Target, a bifunctional autolysin from Eggerthellaceae (possibly a single domain of it): MRDRSQRLHWIETLIGKDRQEARRNNALVIPTDDGDMAIAFSSIVEVVAASRVQPLALLPEQFCGVLFRGNELAPIVDTRAPDTGPGHVVLVEGEGCLLGLQFYGTPYVVDLDETEHALLAIERRPSFPSGTLPLLDIDAVAKALLALD

Starting binder, a 93-residue minibinder: SSDFLKKLRSKLGDPDNTYLSERQANGLITLLRILTQTEKGRKEAIEVLRELVKDYTKPIKIKRGDKEVEVDPNKLSSDKDFEEIIEKLLSLN

Modelled complex:
């Protein structure tokens, strides 16, 4: 778990990702019920407060609601990490579709070039060896969640 | 719920605009796709589309890429009518 200064750092790094010409291969690591999972900065559209999620009845069980980003509507999946603080949604784009991952707790930033990691096609797969950071394949996640080809 | 449907109409249902933007179309199609994964969600998908077209009197064009679907509110009365349009919208992907 990260302290308050680490939390401010990930916010500042994410805010500046479009302004930096850096060739860093950064990822945001979020808590989930299956452990920490990474999302490449290149897949991230925005991080917003979970209070903006609107519950919607009759969604399939993996979805906890929807979120309007301007006039674009995105389904939201809850990572189901323990509720230990303010909730956030990381909005990502995969297969041309906007979707969100709701998480609680403190995320952090890693440099994927300095971190042992492996691609995870399904966001709920805890099969990786100890010490290997799962990196979500957002296109594969979108295909699975939206039942695309 | 009715609160969501009212918000949906305020965000997407502009009766003076007979063409949804690409962002609006993508969001609508995505919602319809996840709702239609279950039987109970299929009924909600019908209500989503019904609420979207509620104030329109002219056909709406919904385009994704090079394909489009025309939704004519004057031809949508039964649940089957809405189900047919939903299937056409889902085929845009």

The site is largely hydrophobic. Binder helix 1 lies against target F68 and its neighbours, helix 2 runs past target N71, E72, L73, P75, F63, L59 and L146, and helix 3 meets target L58. All structures and outcomes here are computed, and none comes from an experiment. Each design makes substitutions in the baseline, the best binder so far, and is compared with it.

With F to Q at position 4, L to F at 8, R to Q at 33 and I to F at 34, predicted binding comes out far weaker than for the starting baseline. The variant cannot be placed reliably on the target. Glutamine removes a ring that touched target L56, V66, F68 and L73, and phenylalanine may crowd target L59, F63 and P75, but the effects cannot be separated.

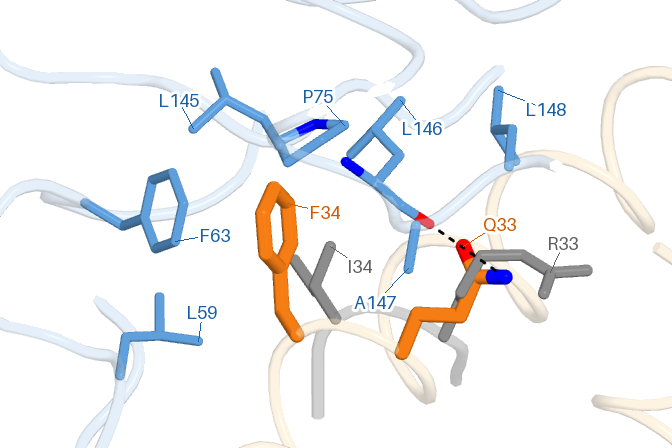
I to F at 34 and R to Q at 33 near target L59, F63, P75 and L146, with old side chains gray, new ones orange and target residues blue. Only one of the repeated predictions is pictured each time, with dashes for its possible hydrogen bonds; only those that persist from model to model count as bonds in the text.

Changing L to Q at position 8 alone brings a large predicted loss in complex formation. Binder L8, in helix 1, rests against target F68, and with glutamine the binding mode becomes uncertain. A polar amide is probably a poor partner for that aromatic ring.

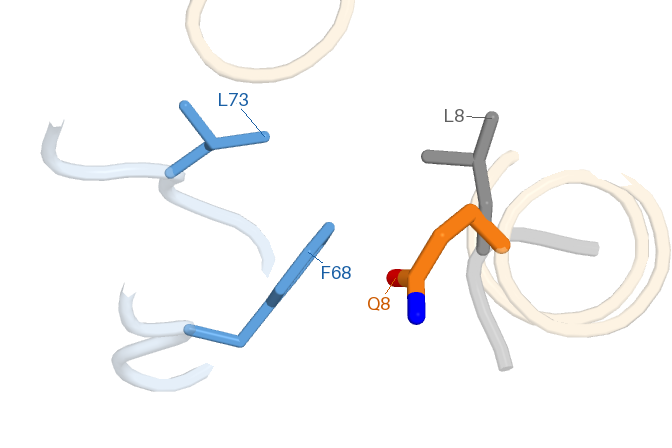
L to Q at position 8, with target F68 and L73.

The design combining K to S at position 7, Q to H at 24, L to D at 31 and G to Y at 41 is predicted to reduce affinity sharply. No dependable complex emerges. Aspartate is a plausible cause, since it puts a charge where leucine touched target L73, though it is not tested alone.

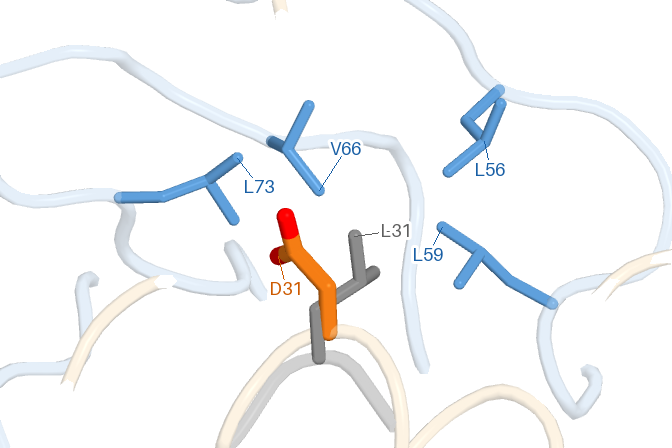
L to D at position 31, overlaid on the baseline pose, with target L56, L59, V66 and L73.

Given K to R at position 11, G to K at 27 and L to K at 35, affinity is expected to decrease greatly. The binder's placement is again unresolved. Binder G27 grazes target L73 and binder L35 contacts target L59, so both new lysines may force charge against hydrophobic surface.

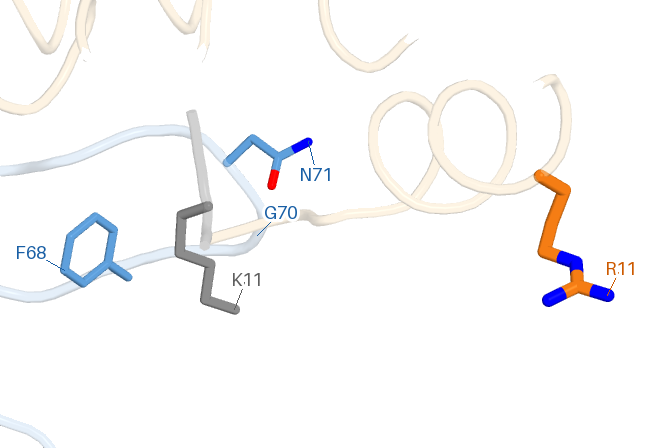
K to R at position 11, overlaid on the baseline pose, with target F68, G70 and N71.

For the variant with K to R at position 7, K to E at 11 and I to M at 34, predicted affinity rises. Binder R7 hydrogen-bonds to target Q54, and both R7 and E11 keep contact with target F68. The flexible M34 retains target L59, F63 and P75 and also reaches P60. Elsewhere, binder L12 meets target F68 and binder N26 engages target G96 and C97, while some other contacts lapse. The gain belongs to the set, which becomes the baseline.

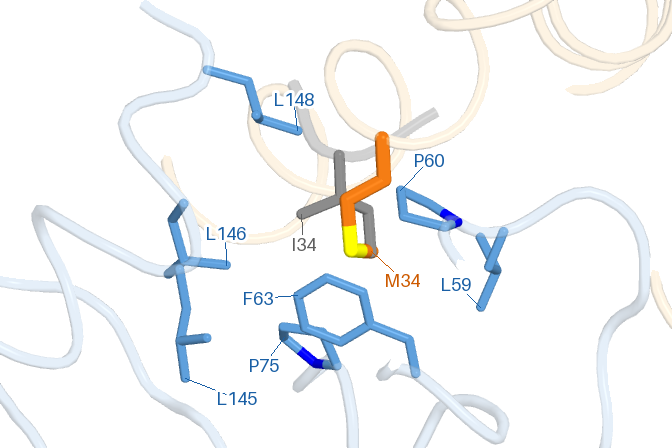
I to M at position 34, with target L59, P60, F63 and P75.

With L to F at position 31, modelled binding comes out much weaker. The ring, in helix 2, keeps target L73 and adds L56, yet binder L12 loses target F68 and binder L35 loses target L59. The extra bulk may shift the helices out of their fit, which would make size matter here as well as hydrophobicity.

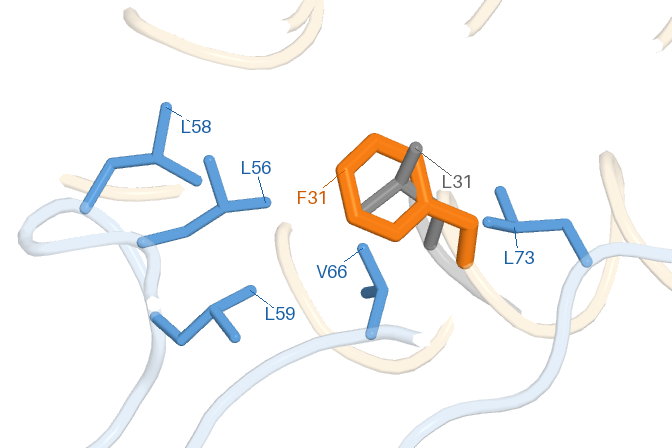
L to F at position 31, with target L56, L59, V66 and L73.

Replacing M with L at position 34 yields a predicted gain in complex formation. Leucine keeps target P60, F63 and P75 and exchanges L59 for L146. Its shorter, branched side chain probably fits this hydrophobic patch more closely, with less flexibility to lose on binding. L34 is carried forward.

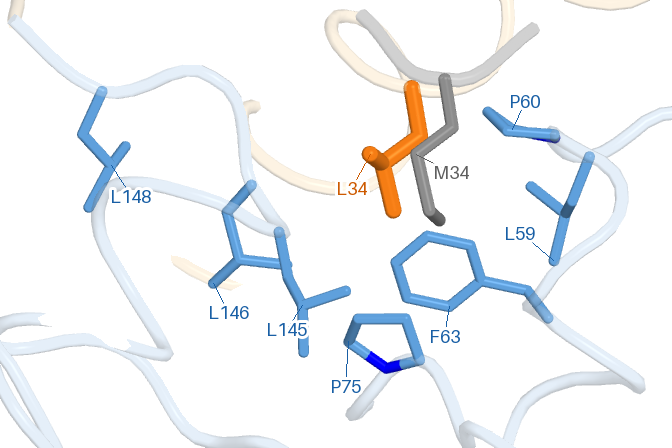
M to L at position 34, with target L59, P60, F63, P75 and L146.

The design with F to Y at position 4, R to K at 7, E to K at 11 and R to F at 33 is predicted to enhance affinity. Binder Y4 keeps target Q54 and L56 but leaves V66 and F68, and both restored lysines lie against target F68. Where arginine touched target A147, F33 covers L146 too, plausibly a better match for that nonpolar surface. Binder T38 and N93 gain hydrogen bonds to the backbone of target L58 and L146, respectively. No substitution can be credited individually, and all four enter the baseline.

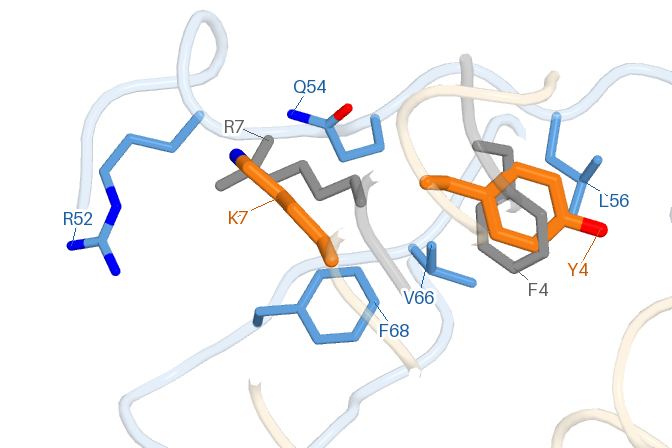
F to Y at 4 and R to K at 7, with target Q54, L56, V66 and F68.

If Q changes to A at position 24, affinity is expected to stay about the same. Alanine gives up most of the contact with target N71, while binder S21 gains a hydrogen bond to it. The glutamine appears dispensable or easily compensated, and the baseline stands.

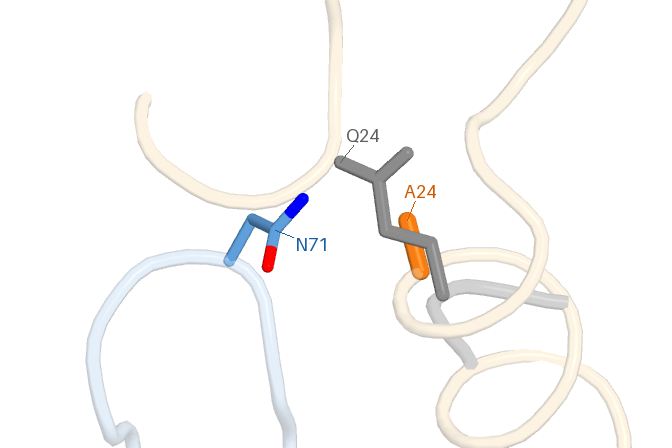
Q to A at position 24, with target N71.

For the variant with L to M at position 35, computed affinity stays roughly level. Methionine keeps target L58 and releases L59, which binder T38 picks up. This position seems to accept either hydrophobic side chain, and L35 is retained.

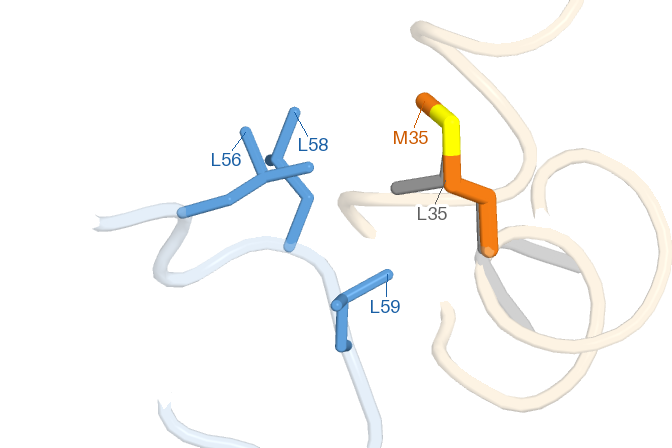
L to M at position 35, with target L56, L58 and L59.

With R to V at position 23, Q to N at 24, T to S at 30 and L to A at 31, predicted binding comes out far weaker. No trustworthy arrangement is found. Valine cannot form the salt bridges of binder R23 with target E72 and E93, and the smaller residues at 30 and 31 offer less surface to target P75, L146 and L73. Any of these could contribute.

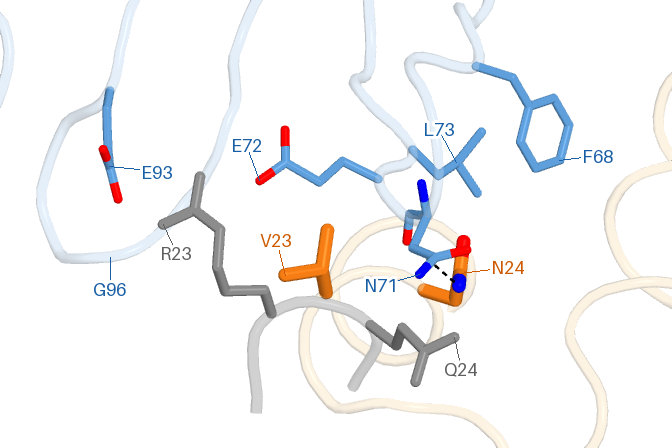
R to V at 23 and Q to N at 24, with target N71, E72 and E93.

Combining L to M at position 34, T to I at 38, R to A at 64 and N to R at 93 gives a large predicted loss. Binder M34 trades target P60 and L146 for L59. Binder I38 touches target L58, L59 and P60 but lacks the threonine's backbone hydrogen bond. Binder A64 loses only a marginal contact, and R93 preserves the terminal hydrogen bonds, so suspicion falls mainly on positions 34 and 38.

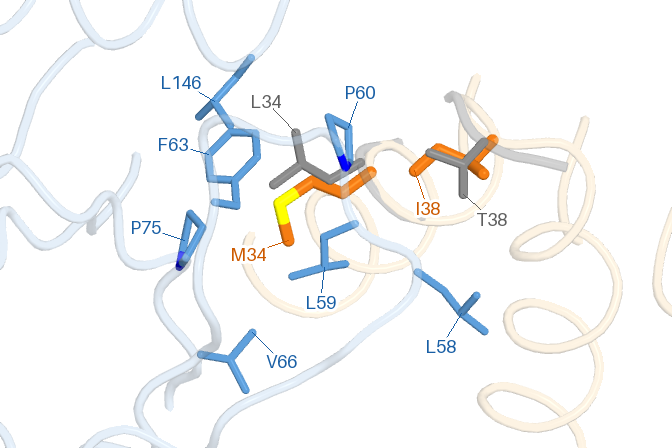
L to M at 34 and T to I at 38, with target L58, L59, P60, F63 and L146.

The design with K to S at position 7, L to Y at 8, F to L at 33 and N to M at 93 is predicted to reduce affinity. Binder Y8 adds target L73, but S7 scarcely reaches target Q54 and F68, and L33 loses target A147. Binder M93 touches target L148 in place of hydrogen bonds to the L146 and A147 backbone. Binder R23 also comes near target R69, a possible source of repulsion.

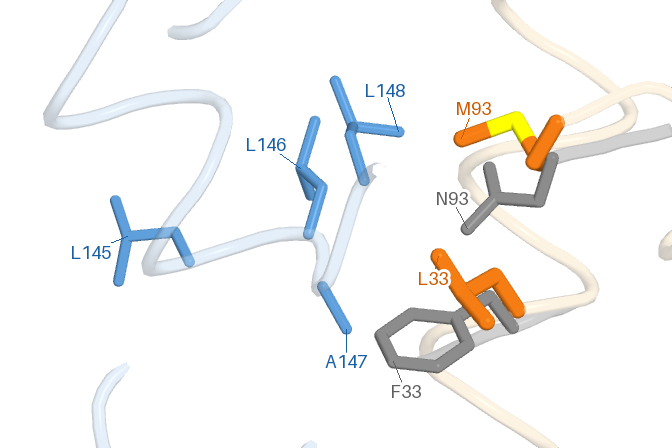
N to M at 93 and F to L at 33, with target L145, L146, A147 and L148.

Given K to R at position 7, F to L at 33 and L to M at 34, affinity is expected to decrease steeply. Binder R7 hydrogen-bonds to target Q54, but L33 loses target A147, and both M34 and N93 lose their hold on target L146. Although R7 and M34 were part of an earlier predicted gain, here a looser grip around target L146 may dominate.

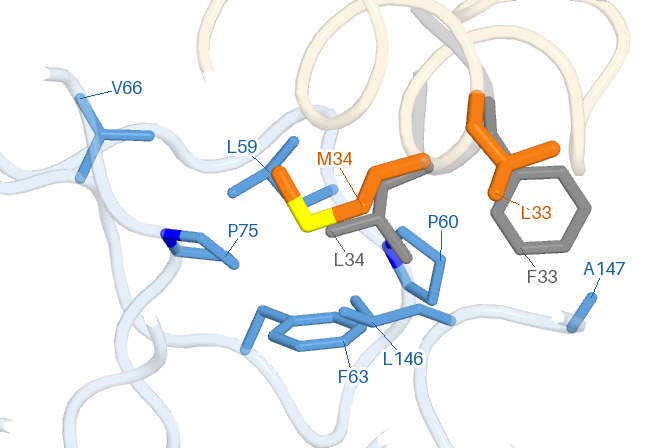
L to M at 34 and F to L at 33, with target L59, P60, L146 and A147.

For the variant with R to I at position 23, G to A at 41 and R to Q at 64, predicted affinity falls a long way. Isoleucine still touches target E72 but cannot pair with its charge or that of target E93. Binder A41 contacts target L58, Q64 has no persistent partner, and hydrogen bonds to the target L58 and L146 backbone disappear. The missing salt bridges are a likely, though not isolated, cause.

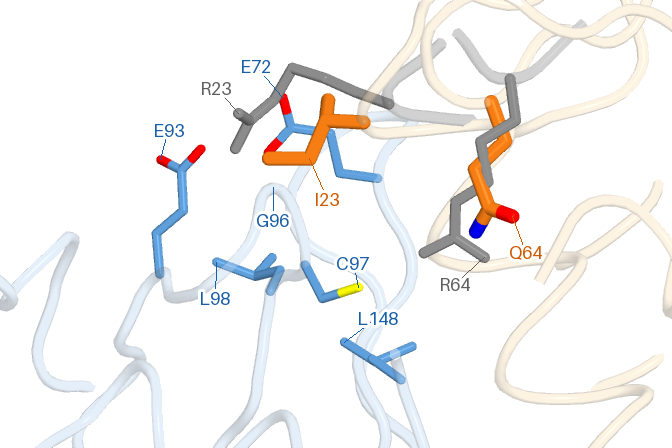
R to I at 23 and R to Q at 64, with target E72, E93, C97 and L148.

With Q to W at position 37, modelled binding comes out weaker. Tryptophan contacts target P60 as glutamine did, and neighbouring binder T38 loses its hydrogen bond to target L58. The large ring may disturb the end of helix 2 without finding a new partner.

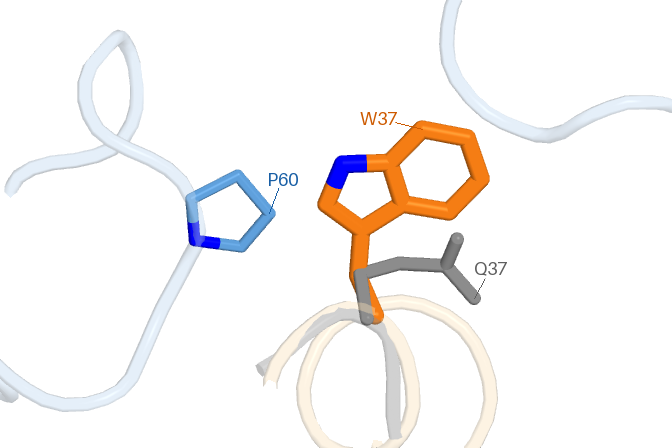
Q to W at position 37, with target P60.

Changing L to Y at position 8, R to N at 23, L to T at 34 and G to F at 41 brings a large predicted loss. The complex is too uncertain to read contacts from. The set removes the charge facing target E72 and E93, puts a small polar residue against target F63 and P75, and adds bulk near target F68 and L58, so several causes are possible.

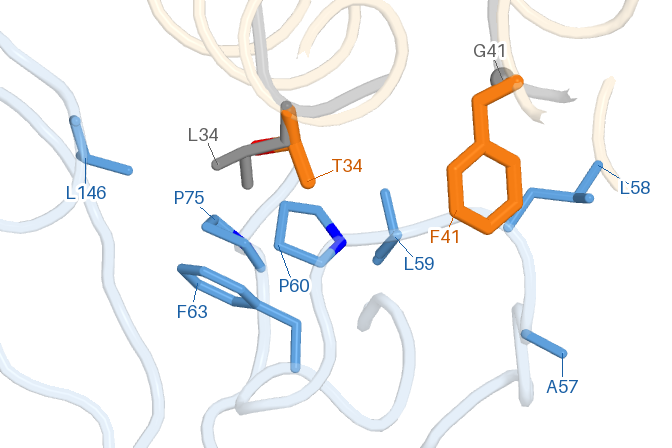
L to T at 34 and G to F at 41, overlaid on the baseline pose, with target L58, F63 and P75.

The design with N to S at position 17, L to I at 34, F to Y at 82 and I to F at 85 is predicted to reduce affinity greatly. Binder I34 touches target L59 instead of L146, and binder L35 and T38 lose target L58. The other substituted positions make no lasting target contact, so the contacts cannot distinguish an effect of isoleucine from changes within the binder's fold.

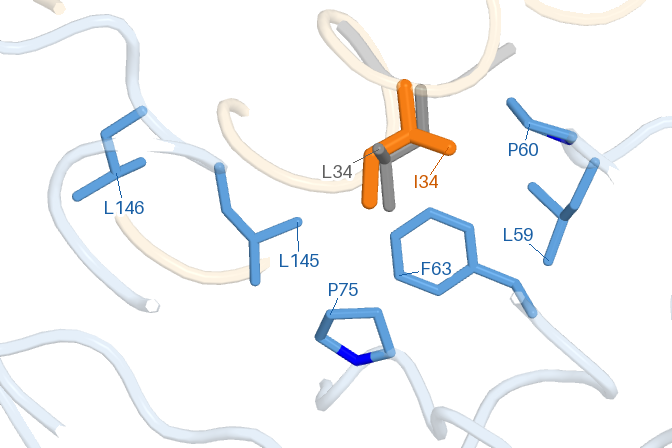
L to I at position 34, with target L59, P60, F63, P75 and L146.

The best design overall differs from the start by F to Y at position 4, R to F at 33 and I to L at 34. It is predicted to bind far better than the start, with a confidently modelled interface.

Final binder: SSDYLKKLRSKLGDPDNTYLSERQANGLITLLFLLTQTEKGRKEAIEVLRELVKDYTKPIKIKRGDKEVEVDPNKLSSDKDFEEIIEKLLSLN

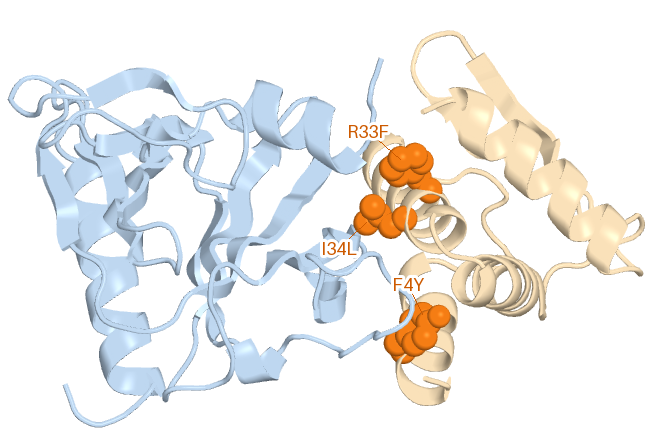
The final complex, with the target pale blue, the binder pale orange and side chains that differ from the start as orange spheres.

For this target, the predictions favor closely fitted hydrophobic side chains with polar contacts around them. Single substitutions give the clearest support, for leucine at binder position 8 against target F68, at 31 against target L73, and at 34 among target P60, F63, P75 and L146. Position 35 accepts leucine or methionine, and position 24 tolerates alanine. Combined substitutions suggest, less firmly, aromatic residues at 4 and 33, arginine at 23 facing target E72 and E93, and polar residues at 38 and 93 that hydrogen-bond to the target backbone. The predictions disfavor glutamine at 8 and bulky rings at 31 and 37, and probably also charges at 31 or 35 and loss of the positive charge at 23.